# Mutating a nanobody against a bacterial four helix bundle protein

Target, a bacterial four helix bundle protein: MSDIAIKFHKGLTQKKWAEFSLYEQLGNIGSEVGRALKWKGKDKKIFESAVLRALELFDLTMEDSRWLGRLREIGRAREVFLDAISEKREYQGSLEGLEKYFYQFAVFAQRQHCV

Starting nanobody binder, numbered sequentially rather than by an antibody scheme: EVQLLESGGGLVQPGGSLRLSCAASGFTIRGYIMSWVRQAPGKGPEWVSGILVVLGTTYYADSVQGRFTISRDNSKNTLYLQMNSLRAEDTAVYYCARNRSFSPRRLGDAGFFASRGQGTLVTVSS

Here is the predicted structure of the unmutated complex.
Amino acid sequence: MSDIAIKFHKGLTQKKWAEFSLYEQLGNIGSEVGRALKWKGKDKKIFESAVLRALELFDLTMEDSRWLGRLREIGRAREVFLDAISEKREYQGSLEGLEKYFYQFAVFAQRQHCV
Amino acid sequence: EVQLLESGGGLVQPGGSLRLSCAASGFTIRGYIMSWVRQAPGKGPEWVSGILVVLGTTYYADSVQGRFTISRDNSKNTLYLQMNSLRAEDTAVYYCARNRSFSPRRLGDAGFFASRGQGTLVTVSS
């Protein structure tokens, strides 16, 4: 467990997370997904920290009742992420799709100051 | 429906070994941190060990480090706890749990698991 991960998640509650729009929430998840993919195979500590943060943000997002109608979509993105970080991949071309999926939310979140 | 079924508990002498199993259904353990939590008589729950299943990264409470080994078999959707060098203070009901969150707080906070099984009793006694 890293000091960066502690500081980030220490200030984050379900209540504070629910103040973000879905686009902001997915943009933040995409940032951690991007860090995980960047550091996979390069720095184990940074990689594992980014994976933990991404999965926590996924879980917080999927617990937000506003998104009950989109849980299948968000859950699928989570499963593609899990496949992308595992050593045996079944979704060979899905990394590019995953990055494109999250990029759209980062763009829309600009009006509300991407975090 | 999420279900966790623990097995493998029993009576064992100090210094002995047991292997606990947790069969999961209704979800795939690969996507979660899975934990073993124990509760001794008259005490609150104590986190024992956890695993970030997708990566195989393991974590242990200081009290069990070097004696217990958490593992999983993804093809069987099953979590294991190999317990060696057992001591009387290891006597407890052992629960398999799915962690509620990947919180940066210590993985040992038992208040952060989303679901757990019915437990399996381990008694370490002469």

All structures and outcomes here are computed predictions, not laboratory measurements.

1. Binder Gly31, in CDR1, hydrogen-bonds through its backbone to target Arg78. What consequence does Gly31Phe have for binding? Result: Predicted binding becomes much weaker, so the starting design remains the incumbent, the best so far. No reliable pose emerges, perhaps because the starting arrangement cannot accommodate a ring here.

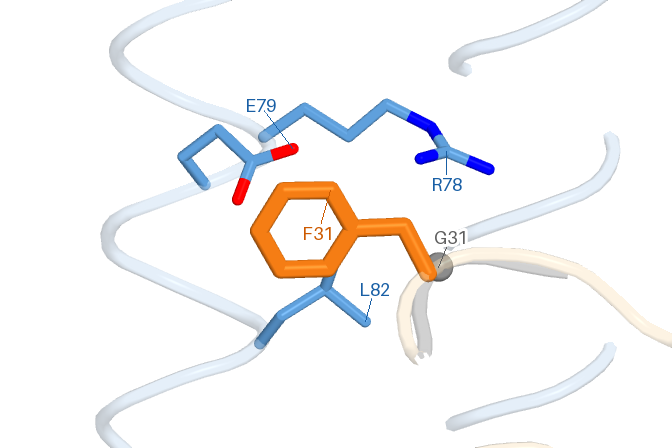
Gly31Phe on the incumbent's pose near target Arg78, Glu79 and Leu82, with the old side chain gray, the new one orange and target residues blue. These views use one predicted model apiece and draw its polar contacts as dashes; the text follows the consensus of the predictions, so the two can differ.

2. In CDR3, binder Arg100 grazes target Asp59 and Glu63, Phe102 lies against target Leu52, Leu55, Glu56 and Asp59, and binder Arg105 has no lasting contact. Do Arg100Glu, Phe102Glu and Arg105His together reduce binding? Result: Yes, predicted binding falls sharply. The mutant cannot be placed reliably. Its new carboxylates may be repelled by this acidic surface, though no single mutation can be blamed.

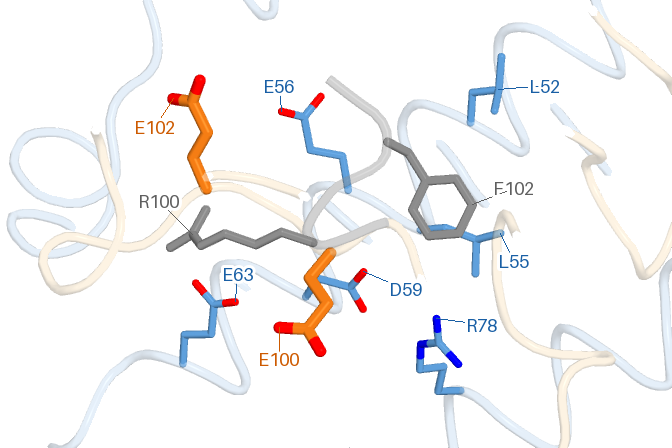
Phe102Glu and Arg100Glu on the incumbent's pose, near target Leu55, Glu56, Asp59 and Glu63.

3. Binder Leu55, in CDR2, rests against target Phe47, Glu48 and Val51. Assume Leu55Pro is introduced: is binding predicted to drop? Result: Yes, steeply. No convincing pose remains. Proline probably gives up leucine's hydrophobic reach and may distort the loop.

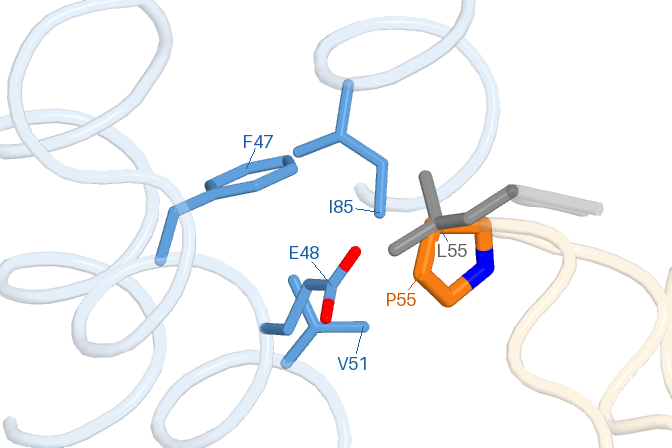
Leu55Pro beside target Phe47, Glu48, Val51 and Ile85.

4. Binder Pro104, in CDR3, makes no consistent target contact. Is Pro104Gly a gain, a loss or a wash? Result: A predicted loss. Glycine makes none either, but the pose shifts. Despite new contacts elsewhere, binder Arg30 loses its salt bridge to target Glu79, and binder Phe102 leaves target Leu55 and Glu56. Proline's rigidity may help hold the loop in shape.

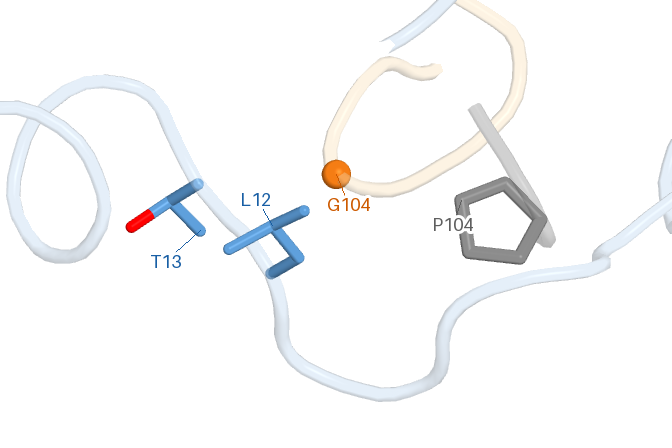
Pro104Gly near target Leu12 and Thr13, with the earlier binder overlaid on the mutant's pose.

5. Binder Asp109, in CDR3, also lacks a steady partner on the target. Does Asp109Asn give better affinity than the incumbent has? Result: Yes, better predicted affinity, and this mutant becomes the incumbent. Asn109 still has no partner, but binder Ile33 gains packing against target Leu52 and binder Thr57 against target Glu48, while the backbone of binder Phe102 hydrogen-bonds to target Glu56. The effect looks indirect, possibly from shedding negative charge when facing an acidic surface.

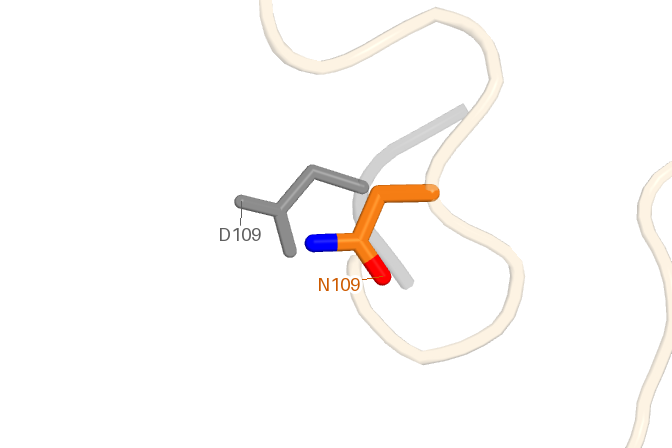
Asp109Asn, with no target residue near enough to draw.

6. Binder Leu52, in CDR2, meets the target's own Leu52. Binder Ser101 brushes target Glu56, and binder Pro104 has no regular contact. Do Leu52Arg, Ser101His and Pro104Val reduce affinity? Result: Yes, they greatly reduce predicted affinity. The binder adopts a different pose, its Arg52 forming salt bridges with target Asp59 and Glu63 while its His101 and Val104 find no steady partners. The new charge pairs apparently cannot replace the earlier fit, but the mutations' separate effects are unknown.

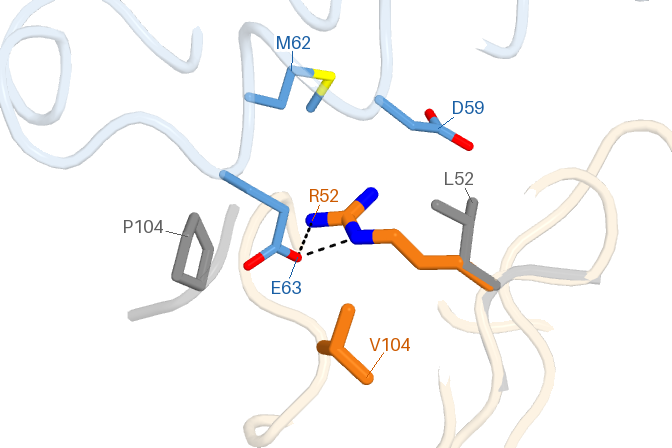
Leu52Arg and Pro104Val near target Asp59, Met62 and Glu63, overlaid in the mutant's pose.

7. Binder Arg105 has no persistent hold on the target. What does Arg105Ser do to binding? Result: Modelled binding becomes weaker. Ser105 only skims target Lys7, the pose shifts, and binder Phe102 loses its backbone hydrogen bond to target Glu56. That loss may explain the decline in this setting.

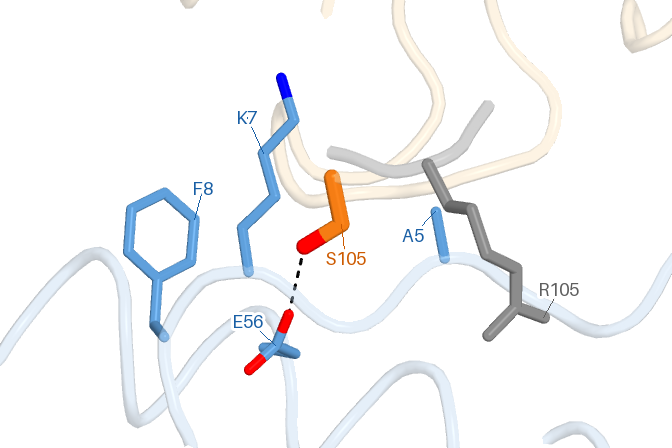
Arg105Ser near target Ala5, Lys7, Phe8 and Glu56, overlaid in the mutant's pose.

8. Binder Phe102 covers target Leu52, Leu55 and Glu56, with a backbone hydrogen bond to the last. Does Phe102Leu reduce binding? Result: Yes, predicted binding is far weaker. In a shifted pose, Leu102 touches only target Glu56. Binder Arg100 gains a salt bridge to target Glu63, but binder Arg30 loses its own to target Glu79. Leucine seems too small to span the patch beneath the ring.

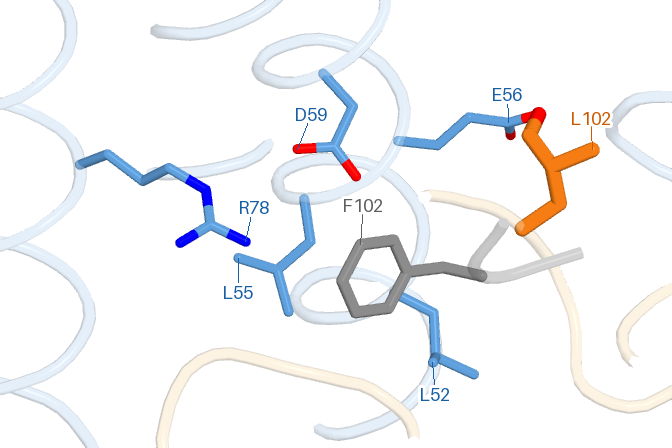
Phe102Leu among target Leu52, Leu55, Glu56, Asp59 and Arg78.

9. In the incumbent carrying Asn109, the Gly31 backbone still hydrogen-bonds to target Arg78. Assume Gly31Phe is introduced here: is binding predicted to drop? Result: Yes, by a wide margin. Phe31 lands on target Val51, Leu52 and Leu55 in a different pose, suggesting that the ring finds hydrophobic partners only by disrupting the existing interface.

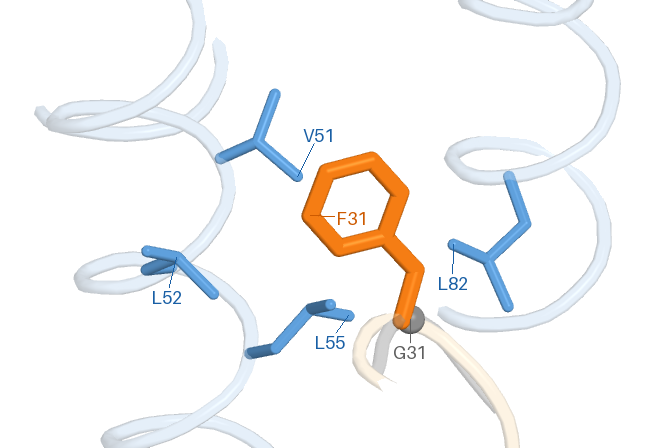
Gly31Phe near target Val51, Leu52, Leu55 and Leu82, overlaid in the mutant's pose.

10. Binder Ile33, in CDR1, touches target Leu52. Binder Thr57, in CDR2, leans on and hydrogen-bonds to target Glu48, while binder Arg105 has no stable contact. Are Ile33Leu, Thr57Leu and Arg105Ser together a gain, a loss or a wash? Result: A predicted gain, and all three are carried forward. The pose shifts: binder Leu33 disengages, Leu57 meets target Leu52, and binder Ser105 rests against target Lys7 and hydrogen-bonds to target Glu56. Binder Arg30 trades its bonds to target Glu79 and Leu82 for one to the backbone of target Lys88, and binder Gly31 releases target Arg78. Since Arg105Ser alone is unfavorable on the same incumbent, the gain appears to need at least one of the leucines.

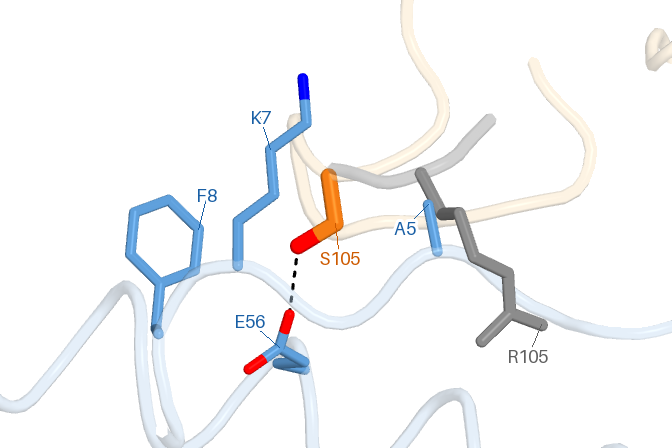
Arg105Ser in the triple mutant's pose, with the earlier binder overlaid, near target Lys7, Phe8 and Glu56.

11. Binder Leu57 contacts target Leu52. Binder Phe102 now lies against target Arg78 and Leu82, its backbone hydrogen-bonded to target Asp59, and binder Ala110 has no steady contact. Do Leu57Ile, Phe102Leu and Ala110Leu improve on the incumbent's affinity? Result: No, predicted affinity is much poorer. Ile57 merely grazes target Glu48, Leu102 swaps target Leu82 for target Leu55, and Leu110 stays unengaged. Binder Ser103 also loses its packing against target Leu55. Poorer hydrophobic fit is plausible, but cannot be assigned to one mutation.

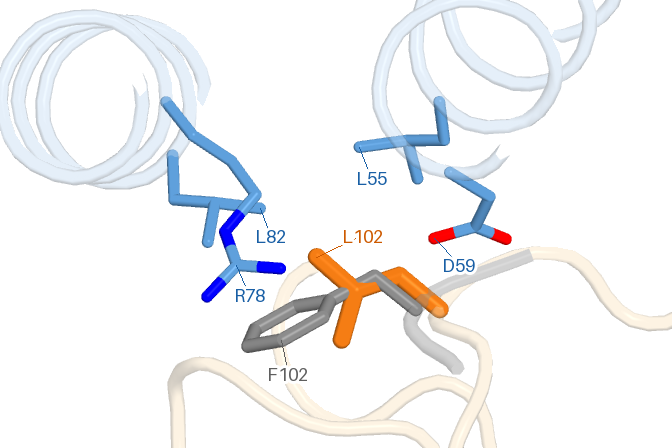
Phe102Leu beside target Leu55, Asp59, Arg78 and Leu82.

12. The incumbent keeps Phe102 against target Arg78 and Leu82. Does Phe102Met reduce affinity? Result: Yes, computed affinity falls. Met102 retains the backbone bond to target Asp59 and contact with target Arg78, but misses target Leu82. Binder Ser105 picks up target Phe8, while binder Arg30 loses target Lys88. A flexible chain probably fills this site less well than a flat ring.

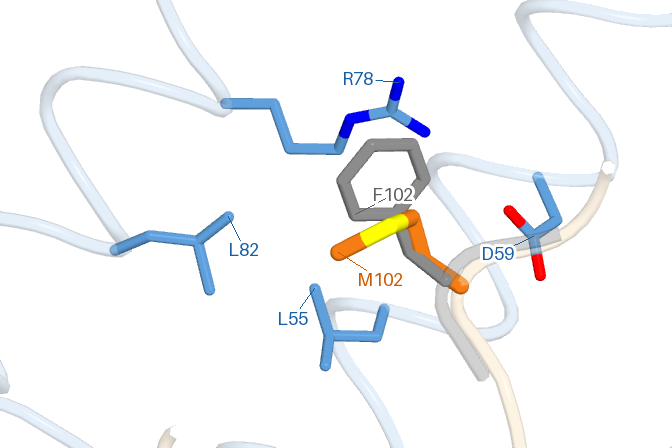
Phe102Met beside target Leu55, Asp59, Arg78 and Leu82.

13. Binder Phe102 and Ser103 both hydrogen-bond through their backbones to target Asp59. Ser103 also touches target Leu55 and Glu56, and binder Arg106 lies against target Ile4. What consequence do Phe102Trp, Ser103Phe and Arg106Gly have? Result: Predicted binding becomes far weaker, with no dependable pose. Added bulk may crowd the helix and glycine may loosen CDR3, but these effects cannot be separated.

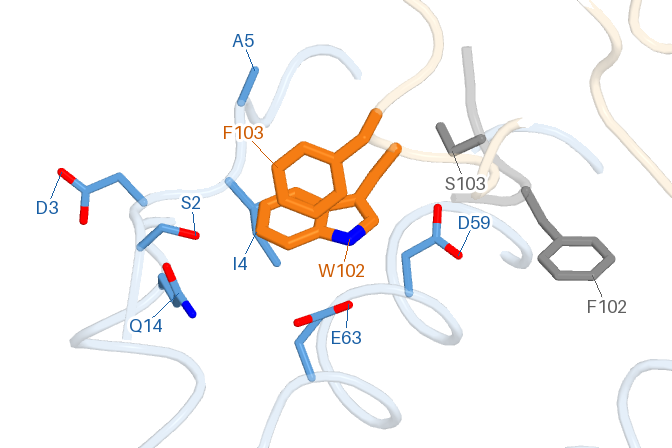
Phe102Trp and Ser103Phe on the incumbent's pose, near target Ile4, Ala5, Asp59 and Glu63.

14. Binder Arg30 bonds to the backbone of target Lys88 and pairs with target Glu90. Binder Leu55 sits against target Phe47, Glu48 and Val51, and binder Ser105 engages target Lys7 and Glu56. Do Arg30Glu, Leu55Ile and Ser105Asp reduce binding? Result: Yes, predicted binding drops heavily, and no pose is trustworthy. Both new carboxylates replace partners of target glutamates, so repulsion is plausible, though isoleucine's branching could also contribute.

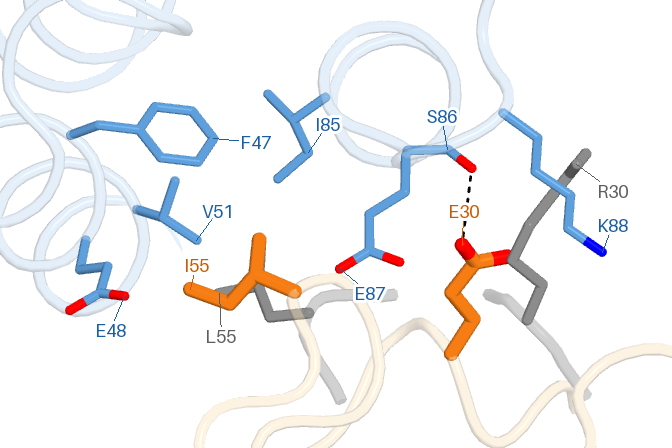
Leu55Ile and Arg30Glu near target Phe47, Val51, Ile85 and Lys88.

15. Binder Phe102 offers its ring to target Arg78 and Leu82 and its backbone to target Asp59. Assume Phe102Asn is introduced: is binding predicted to drop? Result: Yes, greatly. Asn102 keeps target Asp59 and Arg78 but loses Leu82, and binder Ser103 leaves target Leu55. New contacts, including a salt bridge from binder Arg30 to target Asp83, do not compensate. The larger penalty than with methionine suggests that nonpolar bulk matters here.

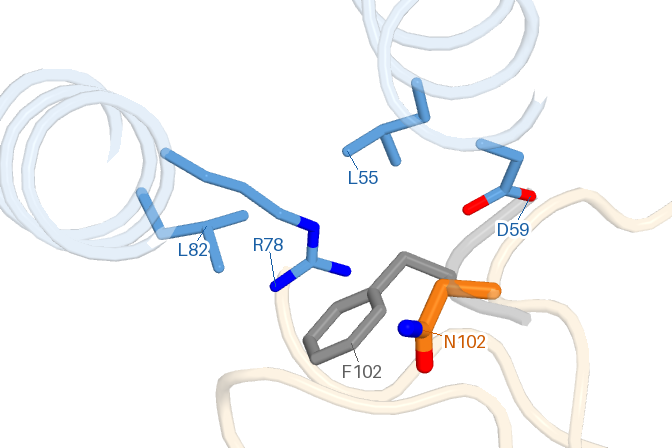
Phe102Asn beside target Leu55, Asp59, Arg78 and Leu82.

16. Binder Ser105 touches target Lys7 and hydrogen-bonds to target Glu56. Is Ser105Asp alone a gain, a loss or a wash? Result: A large predicted loss. Asp105 forms a salt bridge with target Lys7, but the pose shifts and binder Phe102 loses its hold on target Asp59 and Arg78. Unlike serine, a carboxylate cannot donate a hydrogen bond to target Glu56 and probably repels it.

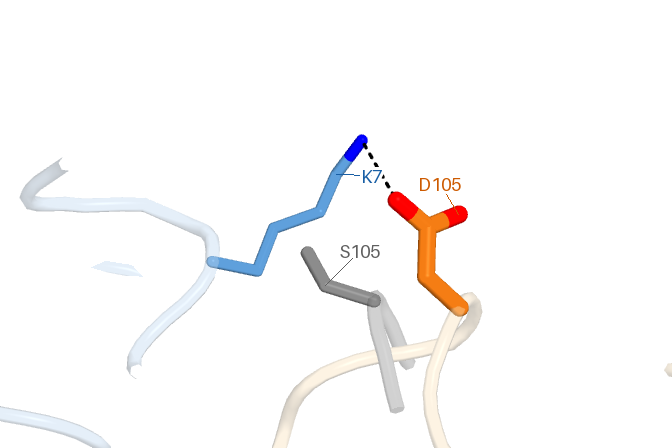
Ser105Asp beside target Lys7, overlaid in the mutant's pose.

17. Binder Gly31 now only brushes target Leu82. Does Gly31Phe give better affinity than this incumbent has? Result: Yes, better predicted affinity, and the mutant takes over. Phe31 nestles against target Glu79, Leu82, Asp83 and Tyr91, and its backbone hydrogen-bonds to target Arg78. Binder Arg30 exchanges target Lys88 for Asp83 and Ser86, while binder Phe102 moves its packing from target Leu82 to Asp59. The pose shift in mutant 10 has probably made room for a ring that fits poorly in mutants 1 and 9.

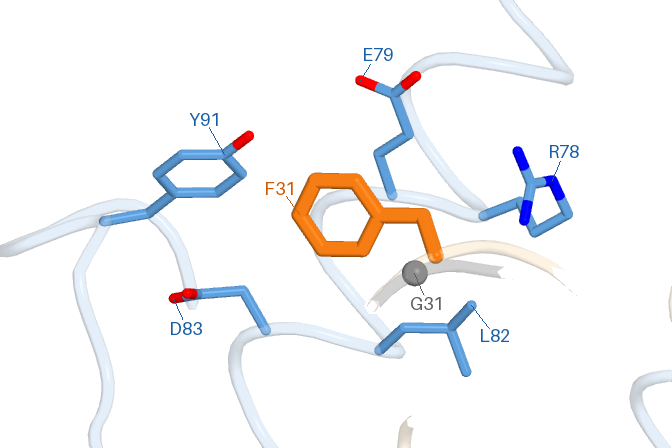
Gly31Phe among target Arg78, Glu79, Leu82, Asp83 and Tyr91.

18. Binder Ser105 lies against target Lys7, bonds to it through the backbone, and hydrogen-bonds to target Glu56. Does the reversion Ser105Arg reduce affinity? Result: Yes, it reduces predicted affinity. Arg105 forms a salt bridge with target Glu56 but gives up Lys7. Binder Phe31 loses its bond to target Arg78, and binder Phe102 its packing against target Asp59 and Met62. Compact serine seems to suit this pose, although arginine is preferred in the setting of mutant 7.

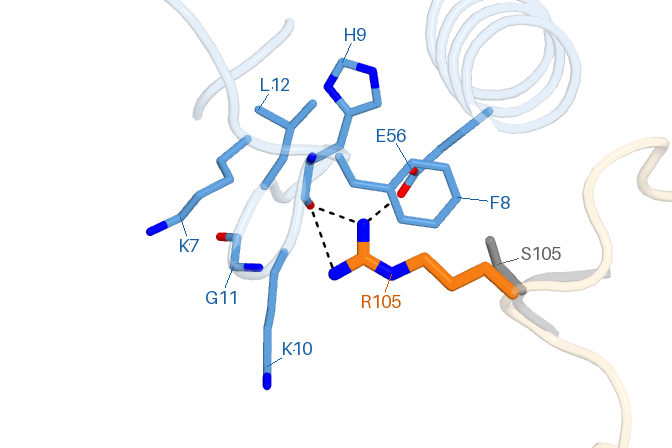
Ser105Arg near target Lys7, Phe8 and Glu56.

The best design is mutant 17, which carries Gly31Phe, Ile33Leu, Thr57Leu, Arg105Ser and Asp109Asn. It is predicted to bind far better than the start, with a confidently modelled interface.

Final sequence: EVQLLESGGGLVQPGGSLRLSCAASGFTIRFYLMSWVRQAPGKGPEWVSGILVVLGLTYYADSVQGRFTISRDNSKNTLYLQMNSLRAEDTAVYYCARNRSFSPSRLGNAGFFASRGQGTLVTVSS

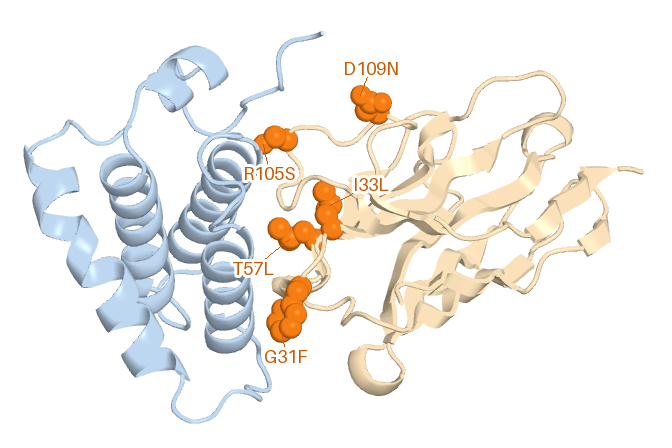
The final complex, with the target pale blue, the binder pale orange and side chains that differ from the start as orange spheres.

Against this target, the predictions favor hydrophobic packing along the helices, bordered by polar contacts. Binder position 102 does best with phenylalanine, which ends up against target Asp59, Met62 and Arg78. Phenylalanine at binder position 31 adds packing around target Leu82 and Tyr91, but helps only after the changes at 33, 57 and 105. CDR2 supplies aliphatic side chains: binder Leu52 meets target Leu55, binder Val54 meets target Leu82 and Ile85, and binder Leu55 meets target Phe47 and Val51.

Around these, the predictions favor a small hydrogen-bonding serine at binder position 105, a rigid proline at 104 and a neutral asparagine at 109. Binder Ser103 bonds through its backbone to target Asp59, binder Arg30 pairs with target Asp83 and Glu90, and binder Arg106 pairs with target Glu63, though none of these three is tested alone. The predictions argue against adding acidic residues opposite the target's carboxylates, replacing the ring at binder position 102, putting proline at 55 or glycine at 104, and accepting a new salt bridge at the cost of the surrounding fit.